# Side-chain changes in a minibinder against an ester cyclase

The starting design was a helical minibinder of 82 residues, modelled against several loops and a helix of its target, an ester cyclase.

Target sequence: MNAEYNKKLVADMYVALNTKNLDAHDKYWHQDMIWHGPPGFGDIHGLENFKEQVMKPFYAAFPDYYVENDIVVANDTWVSATGYLTGTHKGTYLDIEPTDKLIKMQFSDFWLVKDGKFSENFVMVDNYSVLKQMGITFK

Starting binder sequence: GYSFDLEFDLTDSKEGRAQRKKFKRILMRAIVHAFQEEGEEGFRDLVRAAQKNPDLMKMFEQAMARIGMLAVLQKLVAEVNN

Predicted structure:
Amino acid sequence: MNAEYNKKLVADMYVALNTKNLDAHDKYWHQDMIWHGPPGFGDIHGLENFKEQVMKPFYAAFPDYYVENDIVVANDTWVSATGYLTGTHKGTYLDIEPTDKLIKMQFSDFWLVKDGKFSENFVMVDNYSVLKQMGITFK
Amino acid sequence: GYSFDLEFDLTDSKEGRAQRKKFKRILMRAIVHAFQEEGEEGFRDLVRAAQKNPDLMKMFEQAMARIGMLAVLQKLVAEVNN
Repeated sequence: MNAEYNKKLVADMYVALNTKNLDAHDKYWHQDMIWHGPPGFGDIHGLENFKEQVMKPFYAAFPDYYVENDIVVANDTWVSATGYLTGTHKGTYLDIEPTDKLIKMQFSDFWLVKDGKFSENFVMVDNYSVLKQMGITFK
Repeated sequence: GYSFDLEFDLTDSKEGRAQRKKFKRILMRAIVHAFQEEGEEGFRDLVRAAQKNPDLMKMFEQAMARIGMLAVLQKLVAEVNN
């Protein structure tokens, strides 16, 4: 597929993400996709495992989350985006119980596109900043 | 000092998954407490206690990686072992 298709693919996937409709993701991801999490989260194999082990817990932690992209670049096989996710800390995240703090989480992702769907996702998130926003400081 | 009770099943087994989840919260509270209240020496005590159990040390490394502080932990491990 081309760069413009891949940019639209990620934009449409983010619309689905912001509605929190897990089944809508079947349109955007291969069933055997691989999610490469930020440091310490490891790799998740398969769309159903990704929904269960990553998406559901994240929605529980930030039920009001909303994602916006700042920069999106693509070529014929890859799309990358940077942006911010906002949400209120209402469930366990980083093994920390809810603080009710408003969180603004910076992310940077790459997606590999095969046959018009995402086959892999590589994630970076600034969780150090998230922890500080929860009110936890480091000396 | 820190002392971790090993009554929890910290292995990668299905039966240990719920206990590891509960213990991860206990571990994170200990990490936060060391940083906020005890400083570097308290954190070294936490490292010394965690090194007694390889599964606990693996969980500790994962926790520190998730918050961007794995390199800090690795430096302190080297210092504690010298």

Along binder helix 1, Met28 rested against target Asp95 and Ile96, and Arg29 formed a salt bridge with target Glu97. Further along, Val32 met target Ile136, Phe35 met target Phe138, and the backbone of Gln36 hydrogen-bonded to target Lys139.

On binder helix 3, Gln62 and Arg66 both hydrogen-bonded to the backbone of target Gly40, and Arg66 also reached target Phe41, Asp95 and Asn127. Binder Ile67 lay against target Leu131 and Phe138, while Met69, on helix 4, covered target Tyr128 and Phe138.

All structures and outcomes here were computed, and none was confirmed by experiment. Each variant was compared with the baseline, the best design up to that point.

## Lysine in place of Ile67, leucine in place of Met69

With these changes, the target was predicted to be held far more weakly. Both original residues had covered a hydrophobic patch formed by target Tyr128, Leu131 and Phe138, and the variant could not be placed reliably. Burying a charged lysine there was a plausible cost, though its effect was not separated from the leucine's.

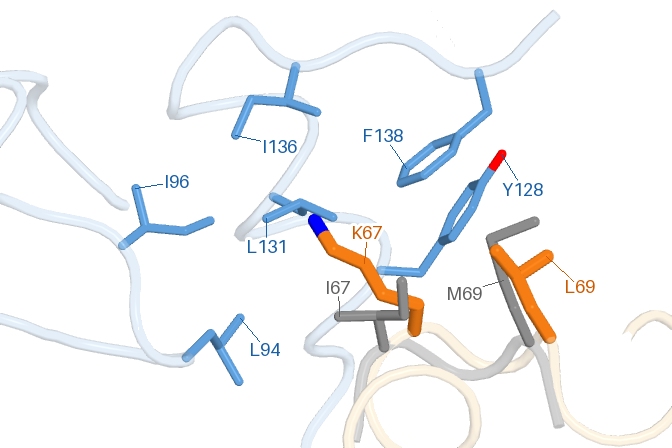
Lys67 and Leu69, laid onto the baseline pose near target Tyr128, Leu131 and Phe138, with old side chains gray, new ones orange and target residues blue. The close-ups each come from a single predicted structure, whose polar contacts are dashed; the description keeps to bonds found in a majority of the models.

## Methionine in place of Lys24, threonine in place of Ala65

Owing to this pair, the modelled complex weakened. Binder Lys24 had grazed target Asp95, and Ala65 had grazed target Pro39 and Gly40. The variant's position was uncertain, but losing a positive charge near the aspartate or putting a β-branched threonine into a helix might have contributed.

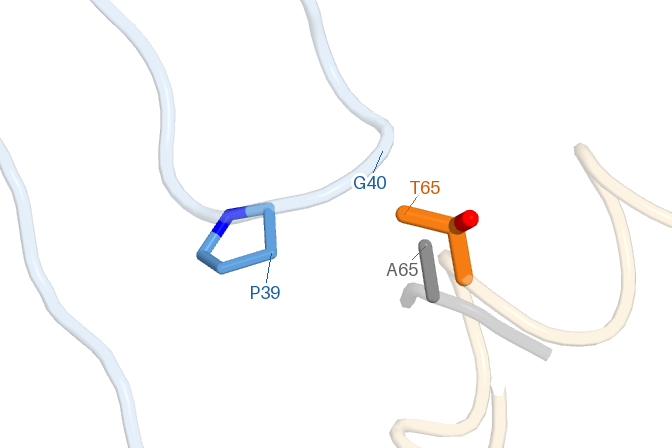
Threonine in place of Ala65, overlaid on the baseline pose beside target Pro39 and Gly40.

## Asparagine in place of Gln36, leucine in place of Val77

Predicted binding moved sharply downward. Binder Gln36 had bonded to target Lys139 through its backbone, which asparagine could also supply, and Val77 on helix 4 had made no lasting contact. No dependable pose emerged, and the old contacts did not explain the loss.

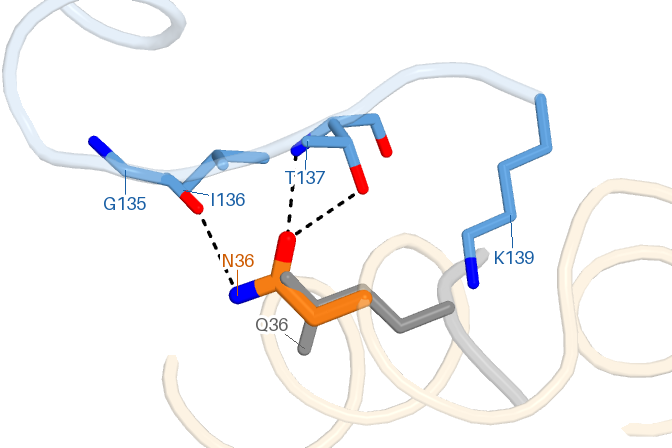
Asparagine in place of Gln36, near target Gly135, Ile136, Thr137 and Lys139.

## Tyrosine in place of Arg25, isoleucine in place of Met28

Computed binding strength was far lower than for the baseline. On binder helix 1, Arg25 had lightly touched target Asp95 and Glu97, while Met28 had lain across target Asp95 and Ile96. The variant found no clear placement. Removing a positive charge or shortening the methionine's reach could each have loosened the fit to this acidic loop.

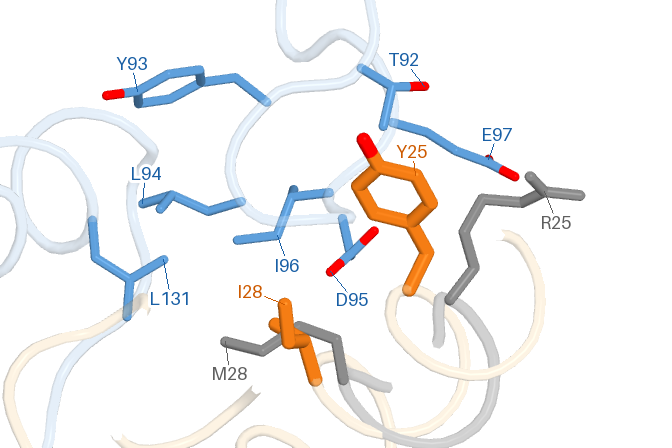
Tyr25 and Ile28, superimposed on the baseline pose beside target residues including Asp95, Ile96 and Glu97.

## Glutamine in place of Lys24, methionine in place of Gln62

Against the baseline, this variant was predicted to be a poorer binder. It gave up the charge near target Asp95 and the amide that had hydrogen-bonded to the backbone of target Gly40. Either loss might have mattered, but the new pose was too doubtful to tell.

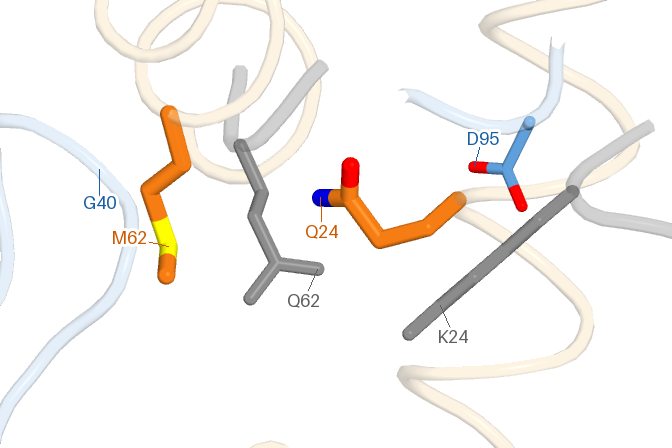
Met62 and Gln24, shown with target Gly40 and Asp95.

## Arginine in place of Lys24

Adding this change alone was expected to make binding weaker. The lysine had only brushed target Asp95, and the arginine variant gave no trustworthy arrangement. Since the charge was preserved, the contacts offered no clear explanation.

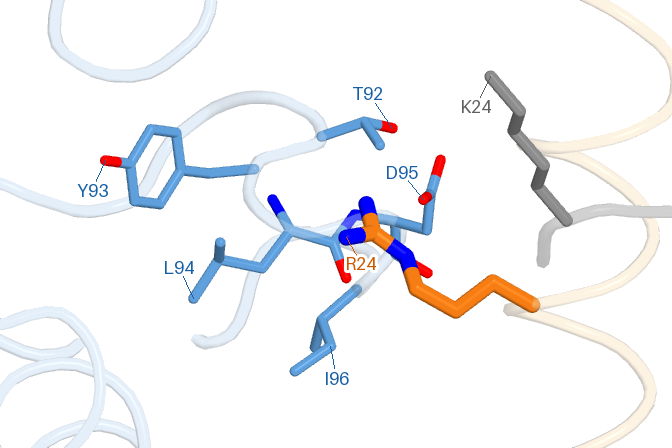
Arginine in place of Lys24, laid onto the baseline pose beside target Thr92 through Ile96.

## Tyrosine in place of Ala65, asparagine in place of Arg66

With this pair, the predicted hold on the target became far weaker. Binder Arg66 had linked two target loops, bonding to the Gly40 backbone and forming a salt bridge with Asp95. The variant had no settled pose. Asparagine probably lacked the reach and charge for that role, and tyrosine may also have crowded target Pro39.

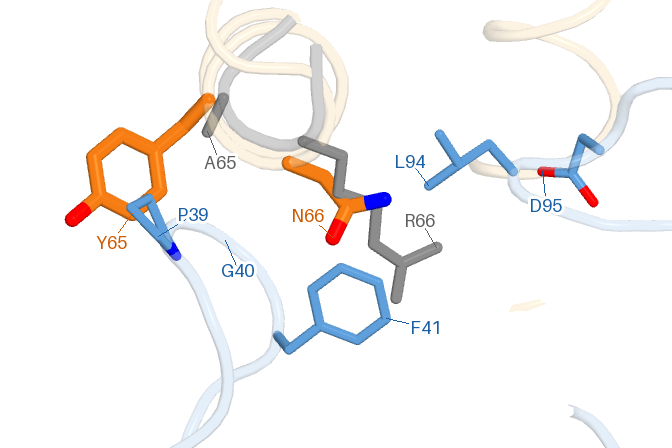
Asn66 and Tyr65, near target Pro39, Gly40, Phe41 and Asp95.

## Arginine in place of Lys24, methionine in place of Phe35

Owing to these changes, the modelled complex strengthened, and both entered the baseline. Binder Arg24 formed a salt bridge with target Asp95. Where Phe35 had met only target Phe138, Met35 fitted against target Leu131, Ile136 and Phe138 and made a backbone-to-backbone hydrogen bond with Lys139. Binder Gln36 lost its own bond to that lysine, while binder Phe43 gained contact with target Phe138.

Arginine alone had fared worse, so the methionine made the difference in this pairing, perhaps because its flexible chain let helix 1 settle more closely.

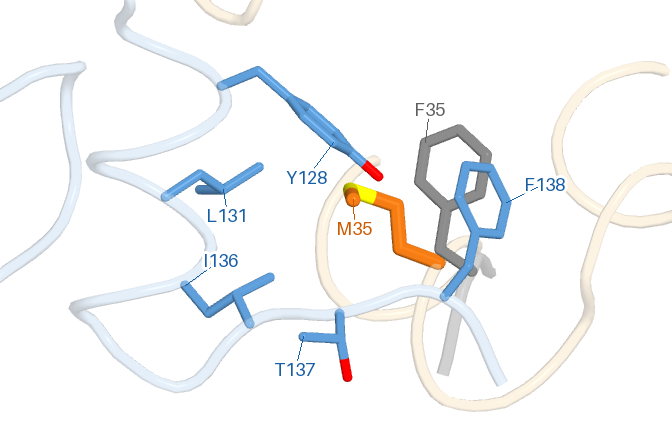
Methionine in place of Phe35, among target Leu131, Ile136 and Phe138.

## Leucine in place of Met59, glutamate in place of Gln62

Predicted binding showed no clear shift, and the baseline was retained. Binder position 59 made no consistent contact with either side chain, and position 62 only skimmed target Gly40 before and after. Such peripheral roles may explain the tolerance.

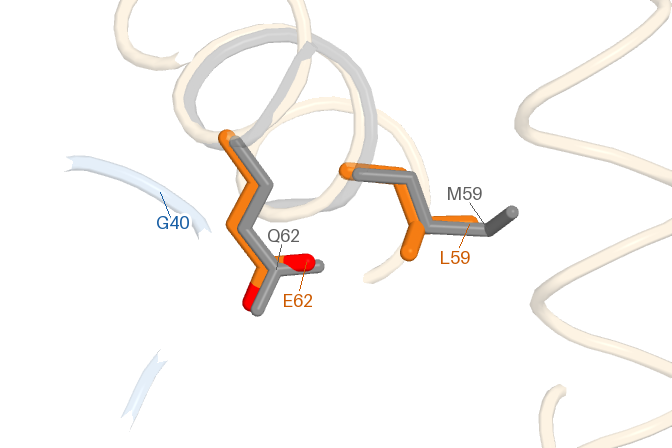
Glu62 and Leu59, shown with target Gly40.

## Serine in place of Gly39, methionine in place of Ile67

Computed binding strength fell far below the baseline's. Binder Gly39 had sat in a loop just touching target Phe138 and Lys139, and Ile67 had leaned on target Leu131. The variant could not be positioned with confidence. The loop may have needed glycine's backbone freedom, or methionine may have fitted less well than the compact isoleucine.

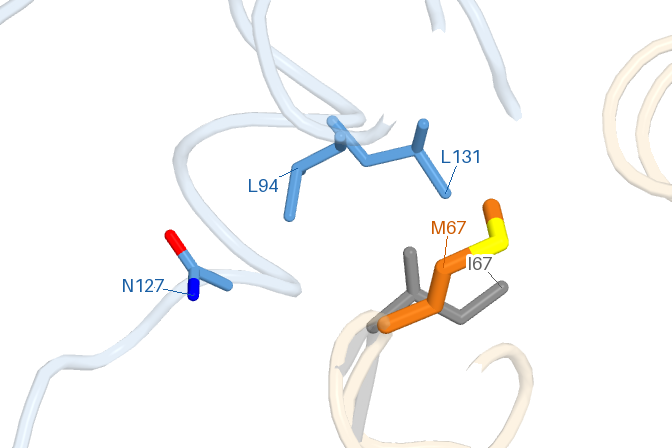
Methionine in place of Ile67, overlaid on the baseline pose near target Leu94, Asn127 and Leu131.

## Phenylalanine in place of both Gln36 and Ala65

This variant was predicted to be a much poorer binder. Binder Gln36 had skirted the target loop from Gly135 to Lys139, and Ala65 had rested on target Pro39. No reliable complex emerged, possibly because one or both sites lacked room for an aromatic ring.

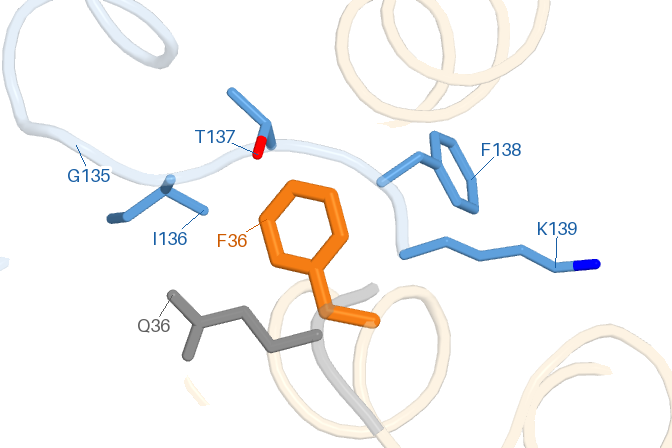
Phenylalanine in place of Gln36, laid onto the baseline pose beside target Gly135 through Lys139.

## Asparagine in place of Leu10, glutamine in place of Ala63

Adding these changes was expected to make binding tighter, and both were carried forward. On binder helix 3, Ala63 had made no regular contact, whereas the longer, polar Gln63 hydrogen-bonded to target Asp95. Binder position 10, in a loop, had no lasting contact either way. The new bond was the likelier cause, although neither change was tried alone.

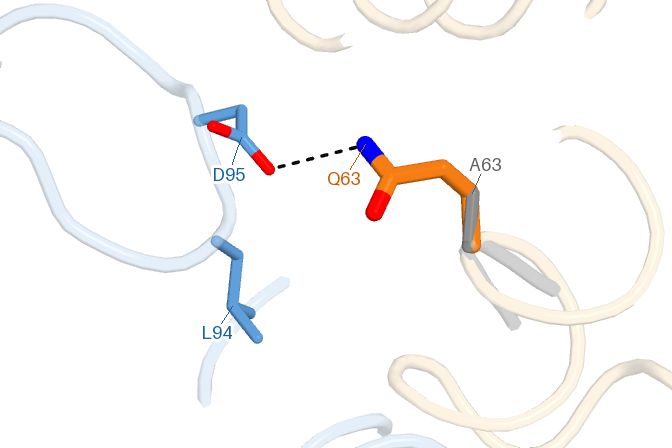
Glutamine in place of Ala63, beside target Leu94 and Asp95.

## Methionine in place of Phe43

With this change, the target was predicted to be held more tightly, and the variant became the baseline. Both side chains lay against target Phe138 from binder helix 2. Meanwhile, binder Met35 lost contact with target Ile136, and Gln36 lost a hydrogen bond to the backbone of target Gly135. Methionine may have adapted better to the aromatic ring, but the contacts alone did not explain the gain.

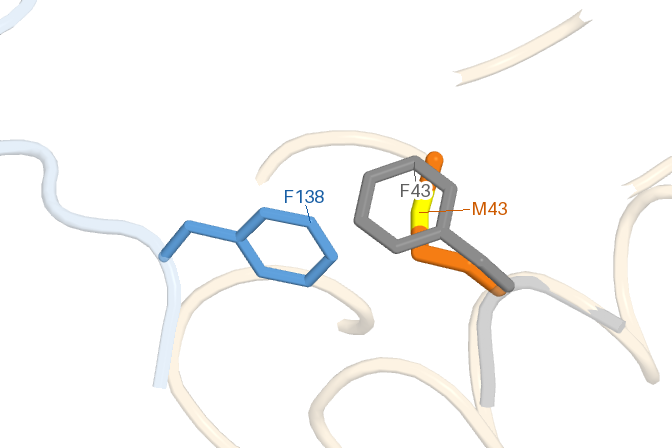
Methionine in place of Phe43, beside target Phe138.

## Tyrosine in place of Arg24

Owing to this change, the modelled complex weakened greatly. Arginine had pressed against target Asp95 and paired with its charge, whereas tyrosine scarcely reached it. Binder Gln36 regained its bond to target Gly135 without making up the difference. Since lysine had outperformed arginine in the starting design, the apparent value of this salt bridge probably depended on the surrounding changes.

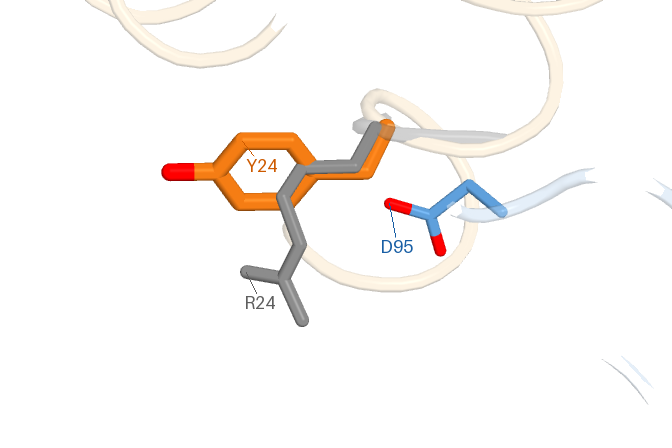
Tyrosine in place of Arg24, beside target Asp95.

## Serine in place of Gln62, leucine in place of Arg66

Predicted binding went steeply downward. Both original side chains had hydrogen-bonded to the backbone of target Gly40, and leucine could replace neither that bond nor the arginine's salt bridge to target Asp95. The pose was unresolved. As with asparagine, losing Arg66 was the likely cause, though again it was not isolated.

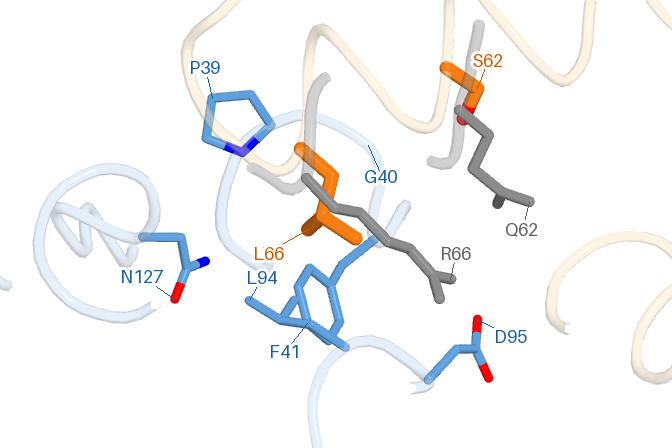
Leu66 and Ser62, near target Gly40, Phe41, Asp95 and Asn127.

## Arginine in place of Gln62, tryptophan in place of Met69

Computed binding strength was lower than for the baseline. Binder Arg62 kept the hydrogen bond to target Gly40 and added packing there, while Trp69 met target Tyr128 and Phe138 just as methionine had. With those contacts preserved, the reason for the decline was unclear.

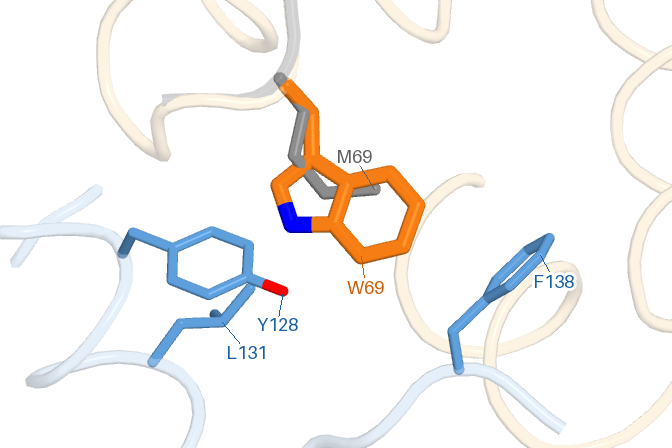
Tryptophan in place of Met69, near target Tyr128, Leu131 and Phe138.

## Methionine in place of Lys21, arginine in place of Ile67

Against the baseline, this pair was predicted to give a far poorer binder. Binder Arg67 still touched target Leu131, and it added a salt bridge with target Asp95 and hydrogen bonds to the backbones of target Leu94 and Tyr128. However, binder Met28 lost contact with target Ile96. Binder position 21 had no steady partner before or after. The new polar bonds may not have repaid the cost of placing a charge among leucines.

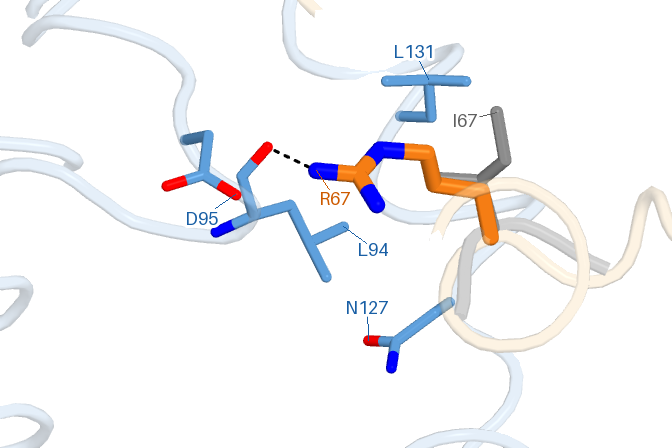
Arginine in place of Ile67, among target Leu94, Asp95, Asn127 and Leu131.

## Histidine in place of Arg25, tyrosine in place of Gln63

Adding these changes was expected to make binding much weaker. Binder Arg25 had hydrogen-bonded to target Thr92, while the shorter histidine only grazed target Asp95. Binder Tyr63 lay against target Leu94 and Asp95, trading the glutamine's hydrogen bond to the aspartate for one to the leucine's backbone. Binder Arg66 also lost its salt bridge, suggesting that the pair disturbed the polar network around target Asp95.

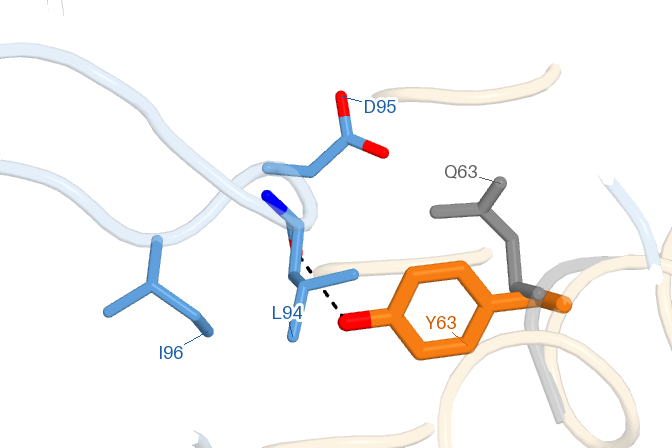
Tyrosine in place of Gln63, beside target Leu94, Asp95 and Ile96.

## Tryptophan in place of Met35

With this change, the predicted hold on the target was far weaker. Tryptophan kept contact with target Phe138 but lost target Leu131 and the backbone bond to Lys139. Binder Met43 also came away from target Phe138. Like the original phenylalanine, the rigid ring seemed to fit this site less well than methionine.

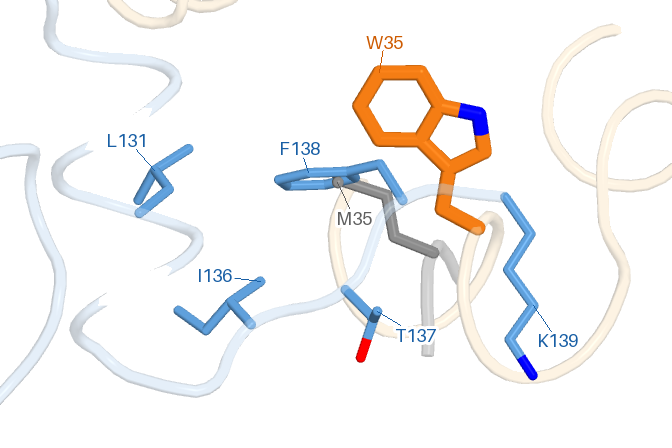
Tryptophan in place of Met35, near target Leu131, Ile136, Phe138 and Lys139.

## The final design and what the predictions favored

The best design was the baseline established with methionine in place of Phe43. It also carried Asn10, Arg24, Met35 and Gln63. It was predicted to bind far better than the start, with a confidently modelled interface.

Final binder sequence: GYSFDLEFDNTDSKEGRAQRKKFRRILMRAIVHAMQEEGEEGMRDLVRAAQKNPDLMKMFEQQMARIGMLAVLQKLVAEVNN

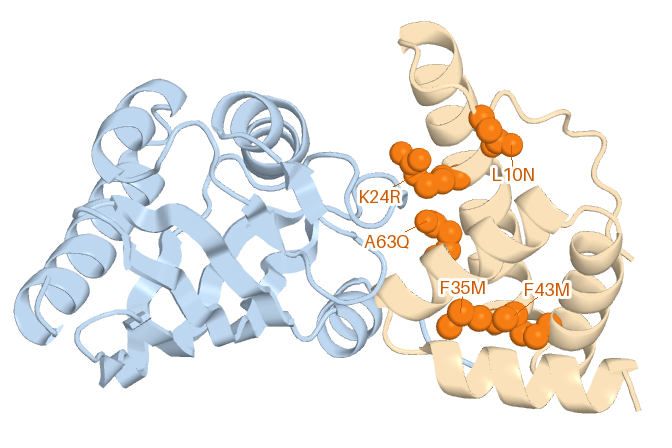
The whole final complex, with the target pale blue, the binder pale orange and side chains that differ from the start as orange spheres.

At the target's acidic loop, the predictions favored long, positively charged or hydrogen-bonding side chains. Binder Arg24, Gln63 and Arg66 converged on target Asp95, with Arg24 favored only in designs that also had Met35. Binder Arg25 and Arg29 reached target Thr92 and Glu97, and Met28 supplied packing on target Ile96. Arg66 also tied in the target's Gly40 loop, where binder position 62 tolerated glutamine or glutamate.

At the target's hydrophobic patch of Tyr128, Leu131, Ile136 and Phe138, the predictions favored nonpolar side chains without rings: flexible methionines at binder positions 35, 43 and 69, alongside the compact Val32 and Ile67.

Single changes argued against aromatic residues at binder positions 24, 35 and 43. Paired changes argued, less directly, against replacing Arg66, putting a charge at position 67 or enlarging Ala65. Extra contacts alone did not ensure better predicted binding, and the favored designs kept both the polar network and the hydrophobic packing.